Target, a Bacteroides lipoprotein: MKICLLIIFVLLTSCNQKTQNSSSTTVEDKKEMYRNDIASYVIFEKEMNPSNGHLIFEGKAYYIKNTTEYTIDVVEIQLHLNKYINNGWVKETKDITERYIKSGERREILFISKDEHIDLMDYSFINIKSKALDL

Starting antibody Fv, numbered sequentially along each chain: VH: EVQLVESGGGLVQPGGSLRLSCATSGYTVGSRFAHWMRQAPGKGLEWVAGINPRLDVTSHNQRFMDRFTISVDKSTSTAYMQMNSLRAEDTAVYYCARKYFTNVPGGIYQSFVWGQGTLVTVSS VL: DIQMTQSPSSLSASVGDRVTITCRASQDVNNYLNWYQQKPGKAPKLLIYYADNLASGVPSRFSGSGSGTDYTLTISSLQPEDFATYYCQQRFNNPLTFGQGTKVEIK

Modelled complex:
Amino acid sequence: MKICLLIIFVLLTSCNQKTQNSSSTTVEDKKEMYRNDIASYVIFEKEMNPSNGHLIFEGKAYYIKNTTEYTIDVVEIQLHLNKYINNGWVKETKDITERYIKSGERREILFISKDEHIDLMDYSFINIKSKALDL
Amino acid sequence: EVQLVESGGGLVQPGGSLRLSCATSGYTVGSRFAHWMRQAPGKGLEWVAGINPRLDVTSHNQRFMDRFTISVDKSTSTAYMQMNSLRAEDTAVYYCARKYFTNVPGGIYQSFVWGQGTLVTVSS
Amino acid sequence: DIQMTQSPSSLSASVGDRVTITCRASQDVNNYLNWYQQKPGKAPKLLIYYADNLASGVPSRFSGSGSGTDYTLTISSLQPEDFATYYCQQRFNNPLTFGQGTKVEIK
């Protein structure tokens, strides 16, 4: 009787240790998931006629959102733009940098010049850095 | 690992149509962004079209005069290119390319993963 | 459109040689320039991106340099597996354009 109770107590203690190890592994597994595919968690968004946005051609506004639990220290982006000047459309490329995007923060991307008709045609991430993610 | 598999190539007569598909295994930011490149036999590489579904924008090489239409099915992560009014000069290996990000010391850089290609032959 | 011109169109070299390939753009591409290696029957493989960054898994004997309109791919000590065709590509503006290629052959 007493020996069986001792064995049961030791097994319960071992289960608790296993649960804690799984929690630690899960946290590092999640960080590794972000590191391997970070751009999937930095979301580019376009909105038509937002109430608080800086509207450009045809009432568009553009944002990036950090959907991770960690600060993104640097996001460098190549923008491919069409700009209407005089009597035609001119292709333009512009690099922008956004810094210190907090967890869950959505940040408007400001790349317009006053009185210009600019349309965003494509973008590419150049770099994404995060000390918290060891990026 | 992101892997791309093109399909839908084959032999077609001039004036015919084909629909190319690009299936993606593994998810990255690039799985929604698609480009089609081509390489005629013995020739260099040429960009055909690209799509950015987050901006609702497609871009086409004007050389093809809207004969080719690119799309992406986000639910299956499959990219498509509909090719119409095919000509002998369209004979080429067609590659699907998707954006992905490469880890390096100090950061993340954008690059492309390429499929193995699918041959399109336009001949009588 | 941005035209990309590679030099030379082909070269012959021996194992251990230093190989230099140049790429000239018809306008400034602001380092939005990639280098690819292609072997017969295979898809292109990225070597260098953003002018001078080595792609993952690429041997350190490959390096990229240059700015503005003039870019260079260097192989410091040619190996048997490096005999291939090399392409530069600009990503500064659409349409994306490639150089005509440089074939590196065994001497």

Every structure and binding effect described here was computed, not measured.

Where heavy-chain K99S was made, the binder's predicted affinity slipped. The mutation traded a long, positive side chain in CDR-H3 for a short, neutral one. Neither this variant nor the starting design could be placed reliably on the target, so contacts offered no explanation. The starting design remained the current lead.

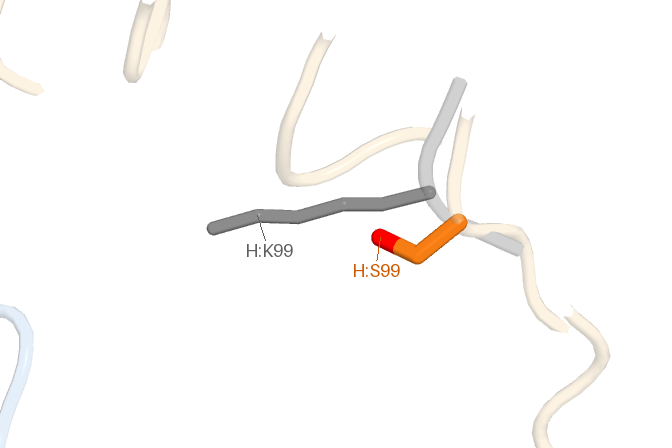
Heavy-chain K99S, with the old binder laid onto the new pose (old side chain gray, new orange, target residues blue, though none is near enough to draw here). Only one of the repeated predictions is pictured each time, with dashes for its possible hydrogen bonds; the text follows the consensus of the predictions, so the two can differ.

The binder was altered by heavy-chain K99Q+F101I, and its modelled grip was thereby loosened. CDR-H3 gave up a charge and an aromatic ring together. The binding position was still uncertain, so the cause could not be traced, and both mutations were dropped.

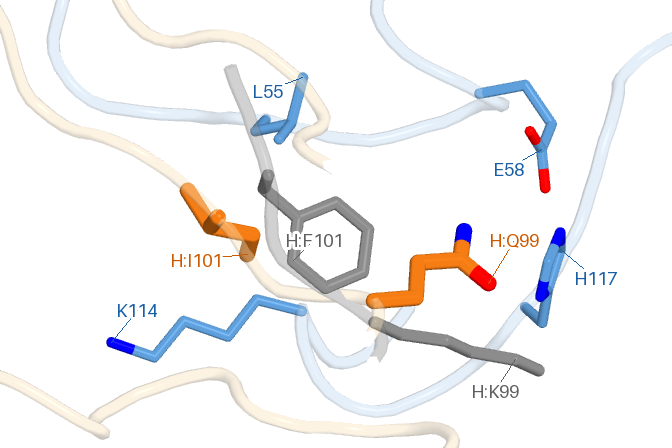
Heavy-chain K99Q+F101I near target L55, E58, K114 and H117, with the old binder laid onto the new pose.

Should heavy-chain R54E be adopted, the prediction ran, the target would be held far more tightly. With this charge reversal in CDR-H2, a well-defined complex emerged. The glutamate lay against target strand residue F44 and hydrogen-bonded to its backbone and to target Y123. A carboxylate accepts hydrogen bonds whereas arginine's side chain donates them, which probably made glutamate the better match. This variant became the current lead.

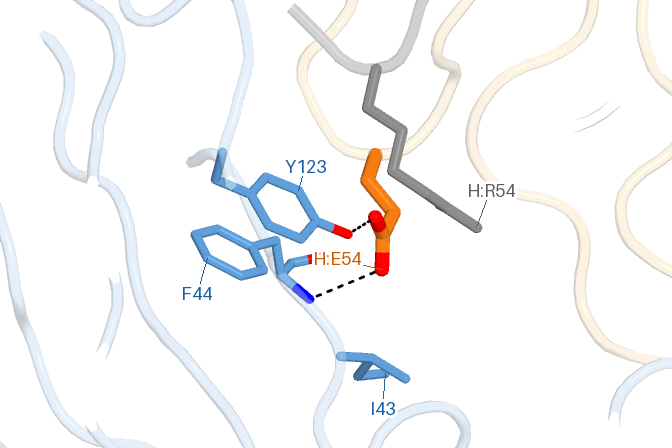
Heavy-chain R54E with target I43, F44 and Y123.

Checked in silico, heavy-chain Y109R + light-chain R91Y looked like an upgrade. Neither position, in CDR-H3 and CDR-L3 respectively, touched the target consistently before or after, so direct contacts did not explain the gain. Both mutations were carried forward.

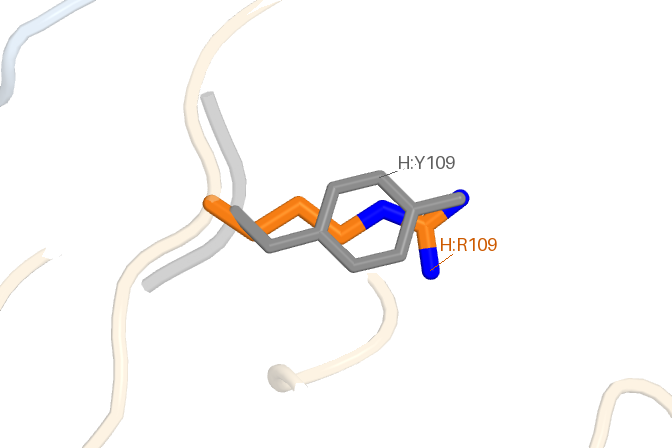
Heavy-chain Y109R, with no target residue near enough to draw.

Against the target, the heavy-chain Q110P + light-chain N93D variant was predicted to perform better than the current lead. In CDR-H3, glutamine's hydrogen bond to target S124 gave way to proline packing on that residue. In CDR-L3, asparagine had only grazed target K91, whereas aspartate rested against it and formed a salt bridge.

Nearby, heavy-chain K99 gained a hydrogen bond to target S124, heavy-chain R109 gained one to the target I126 backbone, and heavy-chain F33 shifted from target D122 to Y123. Heavy-chain I108 stopped packing against target I126, and light-chain F92 lost its backbone bond to target K91. Charge pairing and a stiffer loop may both have helped, and both mutations were kept.

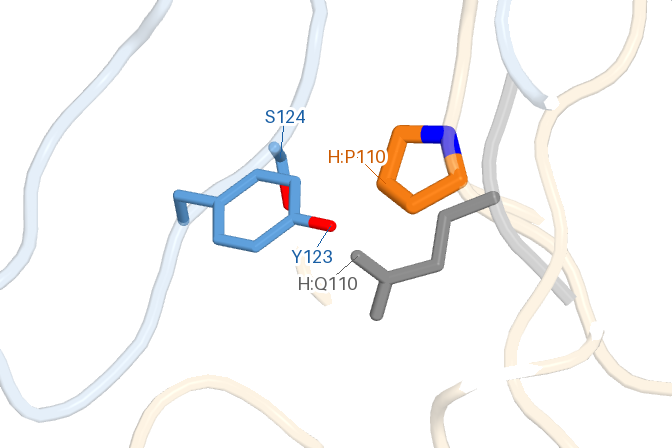
Heavy-chain Q110P with target Y123 and S124.

Where heavy-chain R32M+L55P was introduced, computed affinity fell steeply. In CDR-H1, R32 had hydrogen-bonded to target Y123 and the backbones of target A39 and V42. In CDR-H2, L55 had nestled among target F44, Y62, L120, D122 and Y123. The variant had no dependable binding position and was discarded. Methionine cannot donate arginine's hydrogen bonds, and proline has less reach than leucine and constrains the backbone, so either could have been responsible.

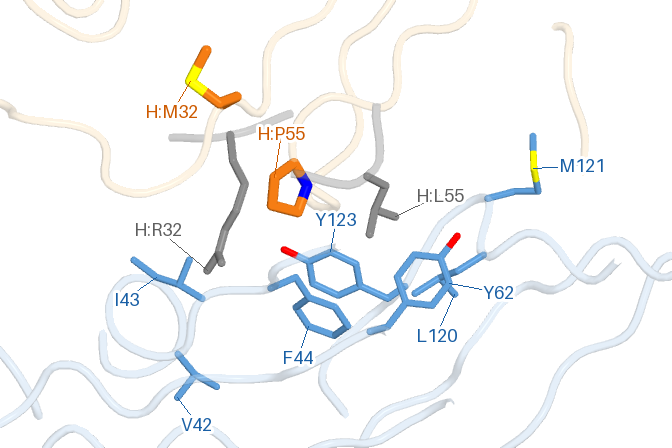
Heavy-chain R32M+L55P laid onto the earlier pose, with target V42, I43, F44, Y62, L120, M121 and Y123.

The binder was altered by heavy-chain T28S + light-chain N30R, and its predicted grip stayed about as it was. In CDR-H1, serine lost threonine's faint contact with target D37 and S40. In CDR-L1, arginine exchanged asparagine's hydrogen bond to target Q78 for one to T93. Heavy-chain D56 gained a salt bridge with target K46, while heavy-chain L55 came away from target F44. Gains and losses seemingly balanced, and the current lead was unchanged.

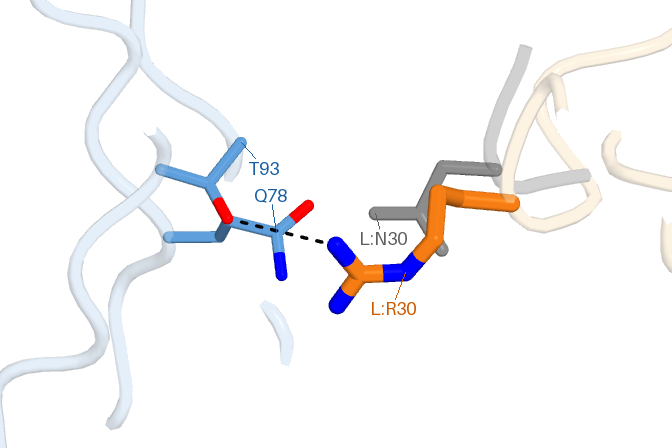
Light-chain N30R with target Q78 and T93.

Were heavy-chain I108V adopted, the target was expected to be held more weakly. Like isoleucine, valine at this CDR-H3 position sat against target F125, N127 and I128 and made a backbone-to-backbone hydrogen bond with target I126. Heavy-chain F33 even added contact with target D122. The contacts therefore did not explain the decline, though valine, a carbon smaller, may have filled the space less well. Isoleucine stayed.

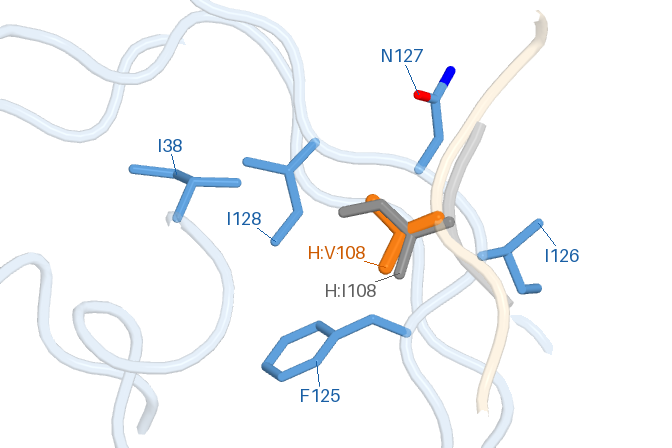
Heavy-chain I108V with target I38, F125, I126, N127 and I128.

Checked computationally, heavy-chain Y27L+E54F looked like a major downgrade. Position 27 in CDR-H1 made no lasting target contact with either side chain. At position 54, phenylalanine merely brushed target F44 and K46, forfeiting glutamate's hydrogen bonds. Heavy-chain R32 also lost its bonds to target A39, V42 and Y123. This suggested that E54 supported a shared polar network, although an indirect effect of Y27L could not be excluded. Neither mutation was kept.

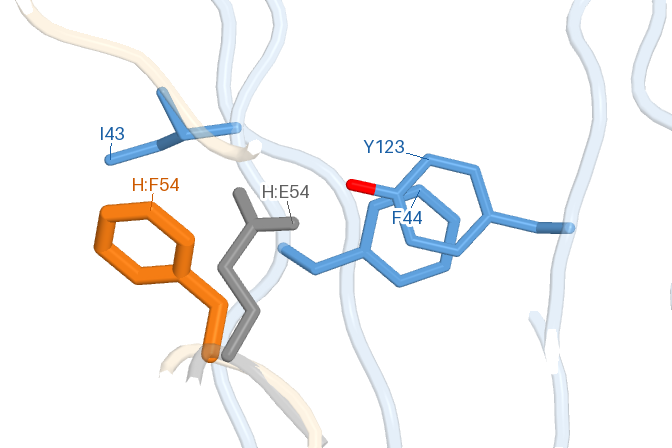
Heavy-chain E54F with target I43, F44 and Y123.

Against the target, the heavy-chain V57P+F101L variant performed far worse in the modelling than the current lead. V57 in CDR-H2 had touched target M121, and the F101 ring in CDR-H3 had spanned target helix residue A39 and strand residues Y123, S124 and F125. No trustworthy complex remained, and the variant was set aside. Proline may have distorted CDR-H2, or leucine may have covered too little of the surface beneath the ring.

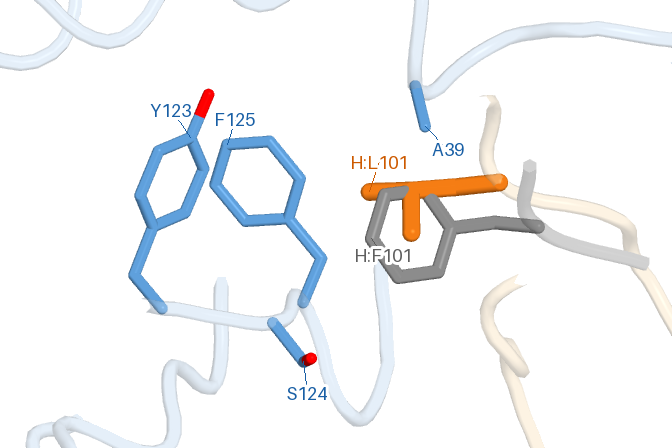
Heavy-chain F101L with target A39, Y123, S124 and F125.

Where heavy-chain N103Q+R109W was made, predicted affinity declined. These CDR-H3 residues had both hydrogen-bonded to the target's backbone, N103 at R35 and R109 at I126. The longer glutamine only skimmed target R35, I38 and L135, and tryptophan found no stable contact. Losing those bonds plausibly outweighed new packing between heavy-chain F33 and target D122. The current lead stood.

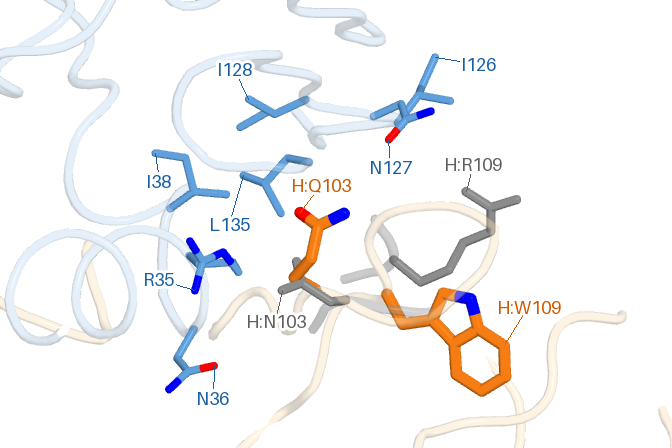
Heavy-chain N103Q+R109W with target R35, N36, I38, I126, N127, I128 and L135.

The binder was altered by heavy-chain V29M+R32Y, and its computed grip was greatly loosened. In CDR-H1, V29 had made only glancing contact with target S40 and Y41, while R32 had bonded to target A39, V42 and Y123. The variant could not be placed with confidence and was dropped. Tyrosine probably could not reproduce arginine's spread of hydrogen bonds, though the larger methionine may also have disturbed the loop.

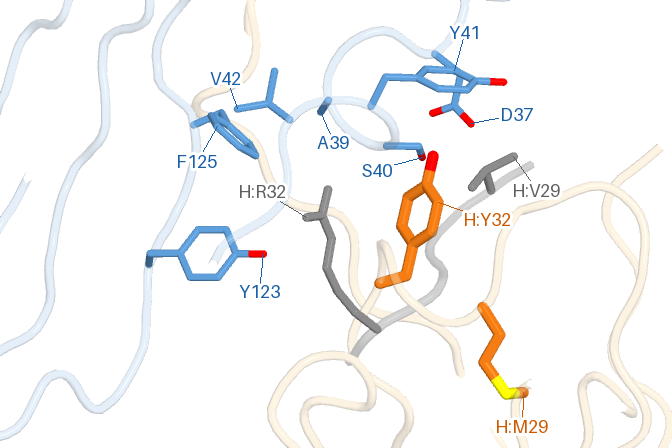
Heavy-chain V29M+R32Y laid onto the earlier pose, with target D37, A39, S40, Y41, V42, Y123 and F125.

Should heavy-chain E54F+F101L be adopted, the calculation indicated, the target would be held far more weakly. The pair removed both the carboxylate that bonded to target F44 and Y123 and the ring that covered target A39 and Y123 through F125, leaving no clear binding position. Each mutation had appeared in an earlier steep decline, but neither was tested alone. The current lead was retained.

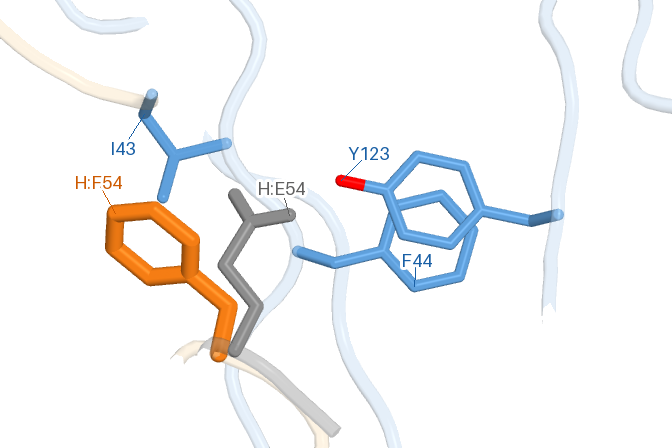
Heavy-chain E54F alongside target I43, F44 and Y123.

Checked in silico, heavy-chain E54D+G107H looked like a downgrade. Aspartate kept the charge but lost glutamate's hydrogen bonds, scarcely reaching target F44 and K46. In CDR-H3, histidine touched target I126 and N127 as lightly as glycine had. The backbones of heavy-chain T28 and G30 gained bonds to target S40, but heavy-chain R109 lost its bond to target I126, and packing around target D122 and Y123 shifted. Length, as well as charge, thus appeared to matter at position 54, though histidine may have contributed. Both mutations were left behind.

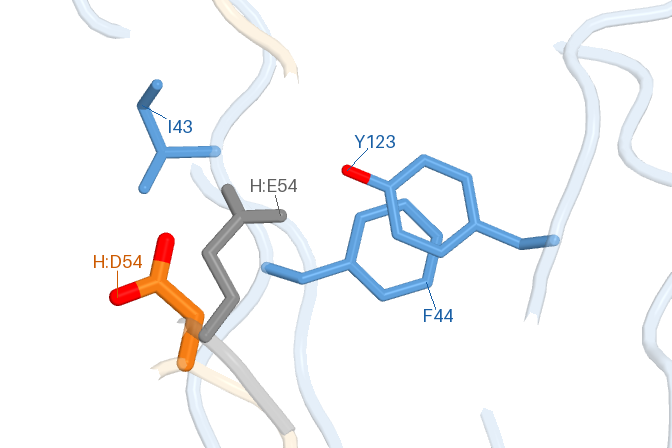
Heavy-chain E54D with target I43, F44 and Y123.

Against the target, the light-chain N30D+D93N variant was predicted to perform worse than the current lead. Position 30 lost its hydrogen bond to target Q78, and restoring asparagine at 93 removed the salt bridge with target K91. Light-chain F92 picked up packing and a backbone bond to that lysine, but heavy-chain F33, R109 and P110 lost contacts with target Y123, I126 and S124, respectively. The negative charge seemed more useful at 93, where it had a partner, and the variant was not kept.

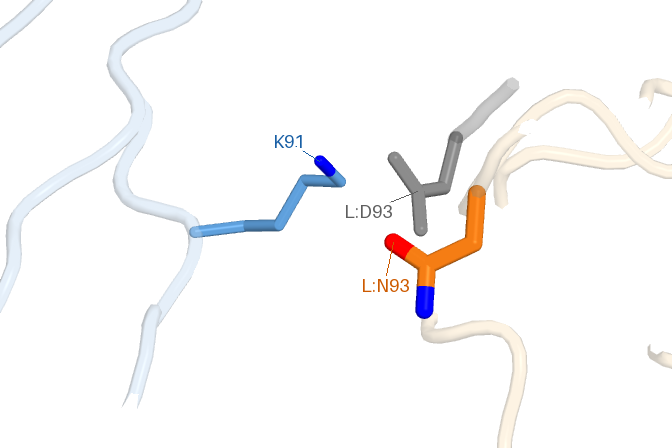
Light-chain D93N with target K91, the old binder laid onto the new pose.

The best design overall carried heavy-chain R54E+Y109R+Q110P and light-chain R91Y+N93D. It had a confidently modelled interface and was predicted to bind far better than the starting antibody.

Its sequence: VH: EVQLVESGGGLVQPGGSLRLSCATSGYTVGSRFAHWMRQAPGKGLEWVAGINPELDVTSHNQRFMDRFTISVDKSTSTAYMQMNSLRAEDTAVYYCARKYFTNVPGGIRPSFVWGQGTLVTVSS VL: DIQMTQSPSSLSASVGDRVTITCRASQDVNNYLNWYQQKPGKAPKLLIYYADNLASGVPSRFSGSGSGTDYTLTISSLQPEDFATYYCQQYFDNPLTFGQGTKVEIK

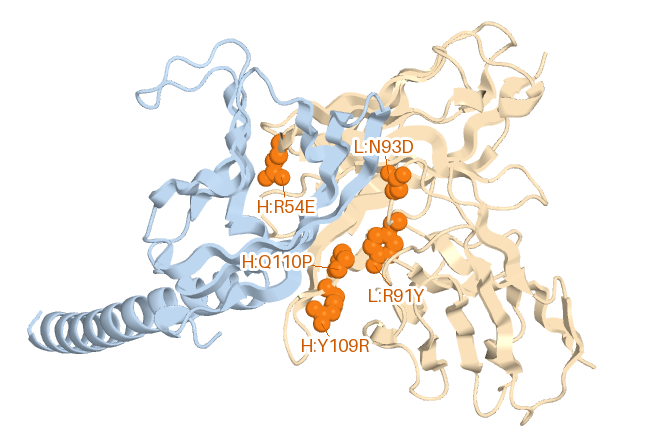
The final complex, with the target pale blue, the binder pale orange and side chains that differ from the start as orange spheres.

The predictions favored a binder gathered around target Y123, its strand and the neighboring stretch from A39 to F44. The clearest preference was for glutamate at heavy-chain 54, apparently as a hydrogen-bond acceptor with enough reach. Single mutations also favored isoleucine over valine at heavy-chain 108 and, in the starting design, lysine over serine at heavy-chain 99, which ultimately formed a salt bridge with target D122.

Paired mutations gave less direct support for hydrogen-bond donors at heavy-chain R32, N103 and R109, an aromatic ring at F101, and nonpolar packing at L55, V57 and P110. On the light chain, they favored an acidic residue at 93 facing target K91, while the untested Y32 and F92 lay against target H80. The changes to avoid, on these predictions, were those that removed bonds to the target's backbone, shortened well-packed side chains or put proline at heavy-chain 55 or 57.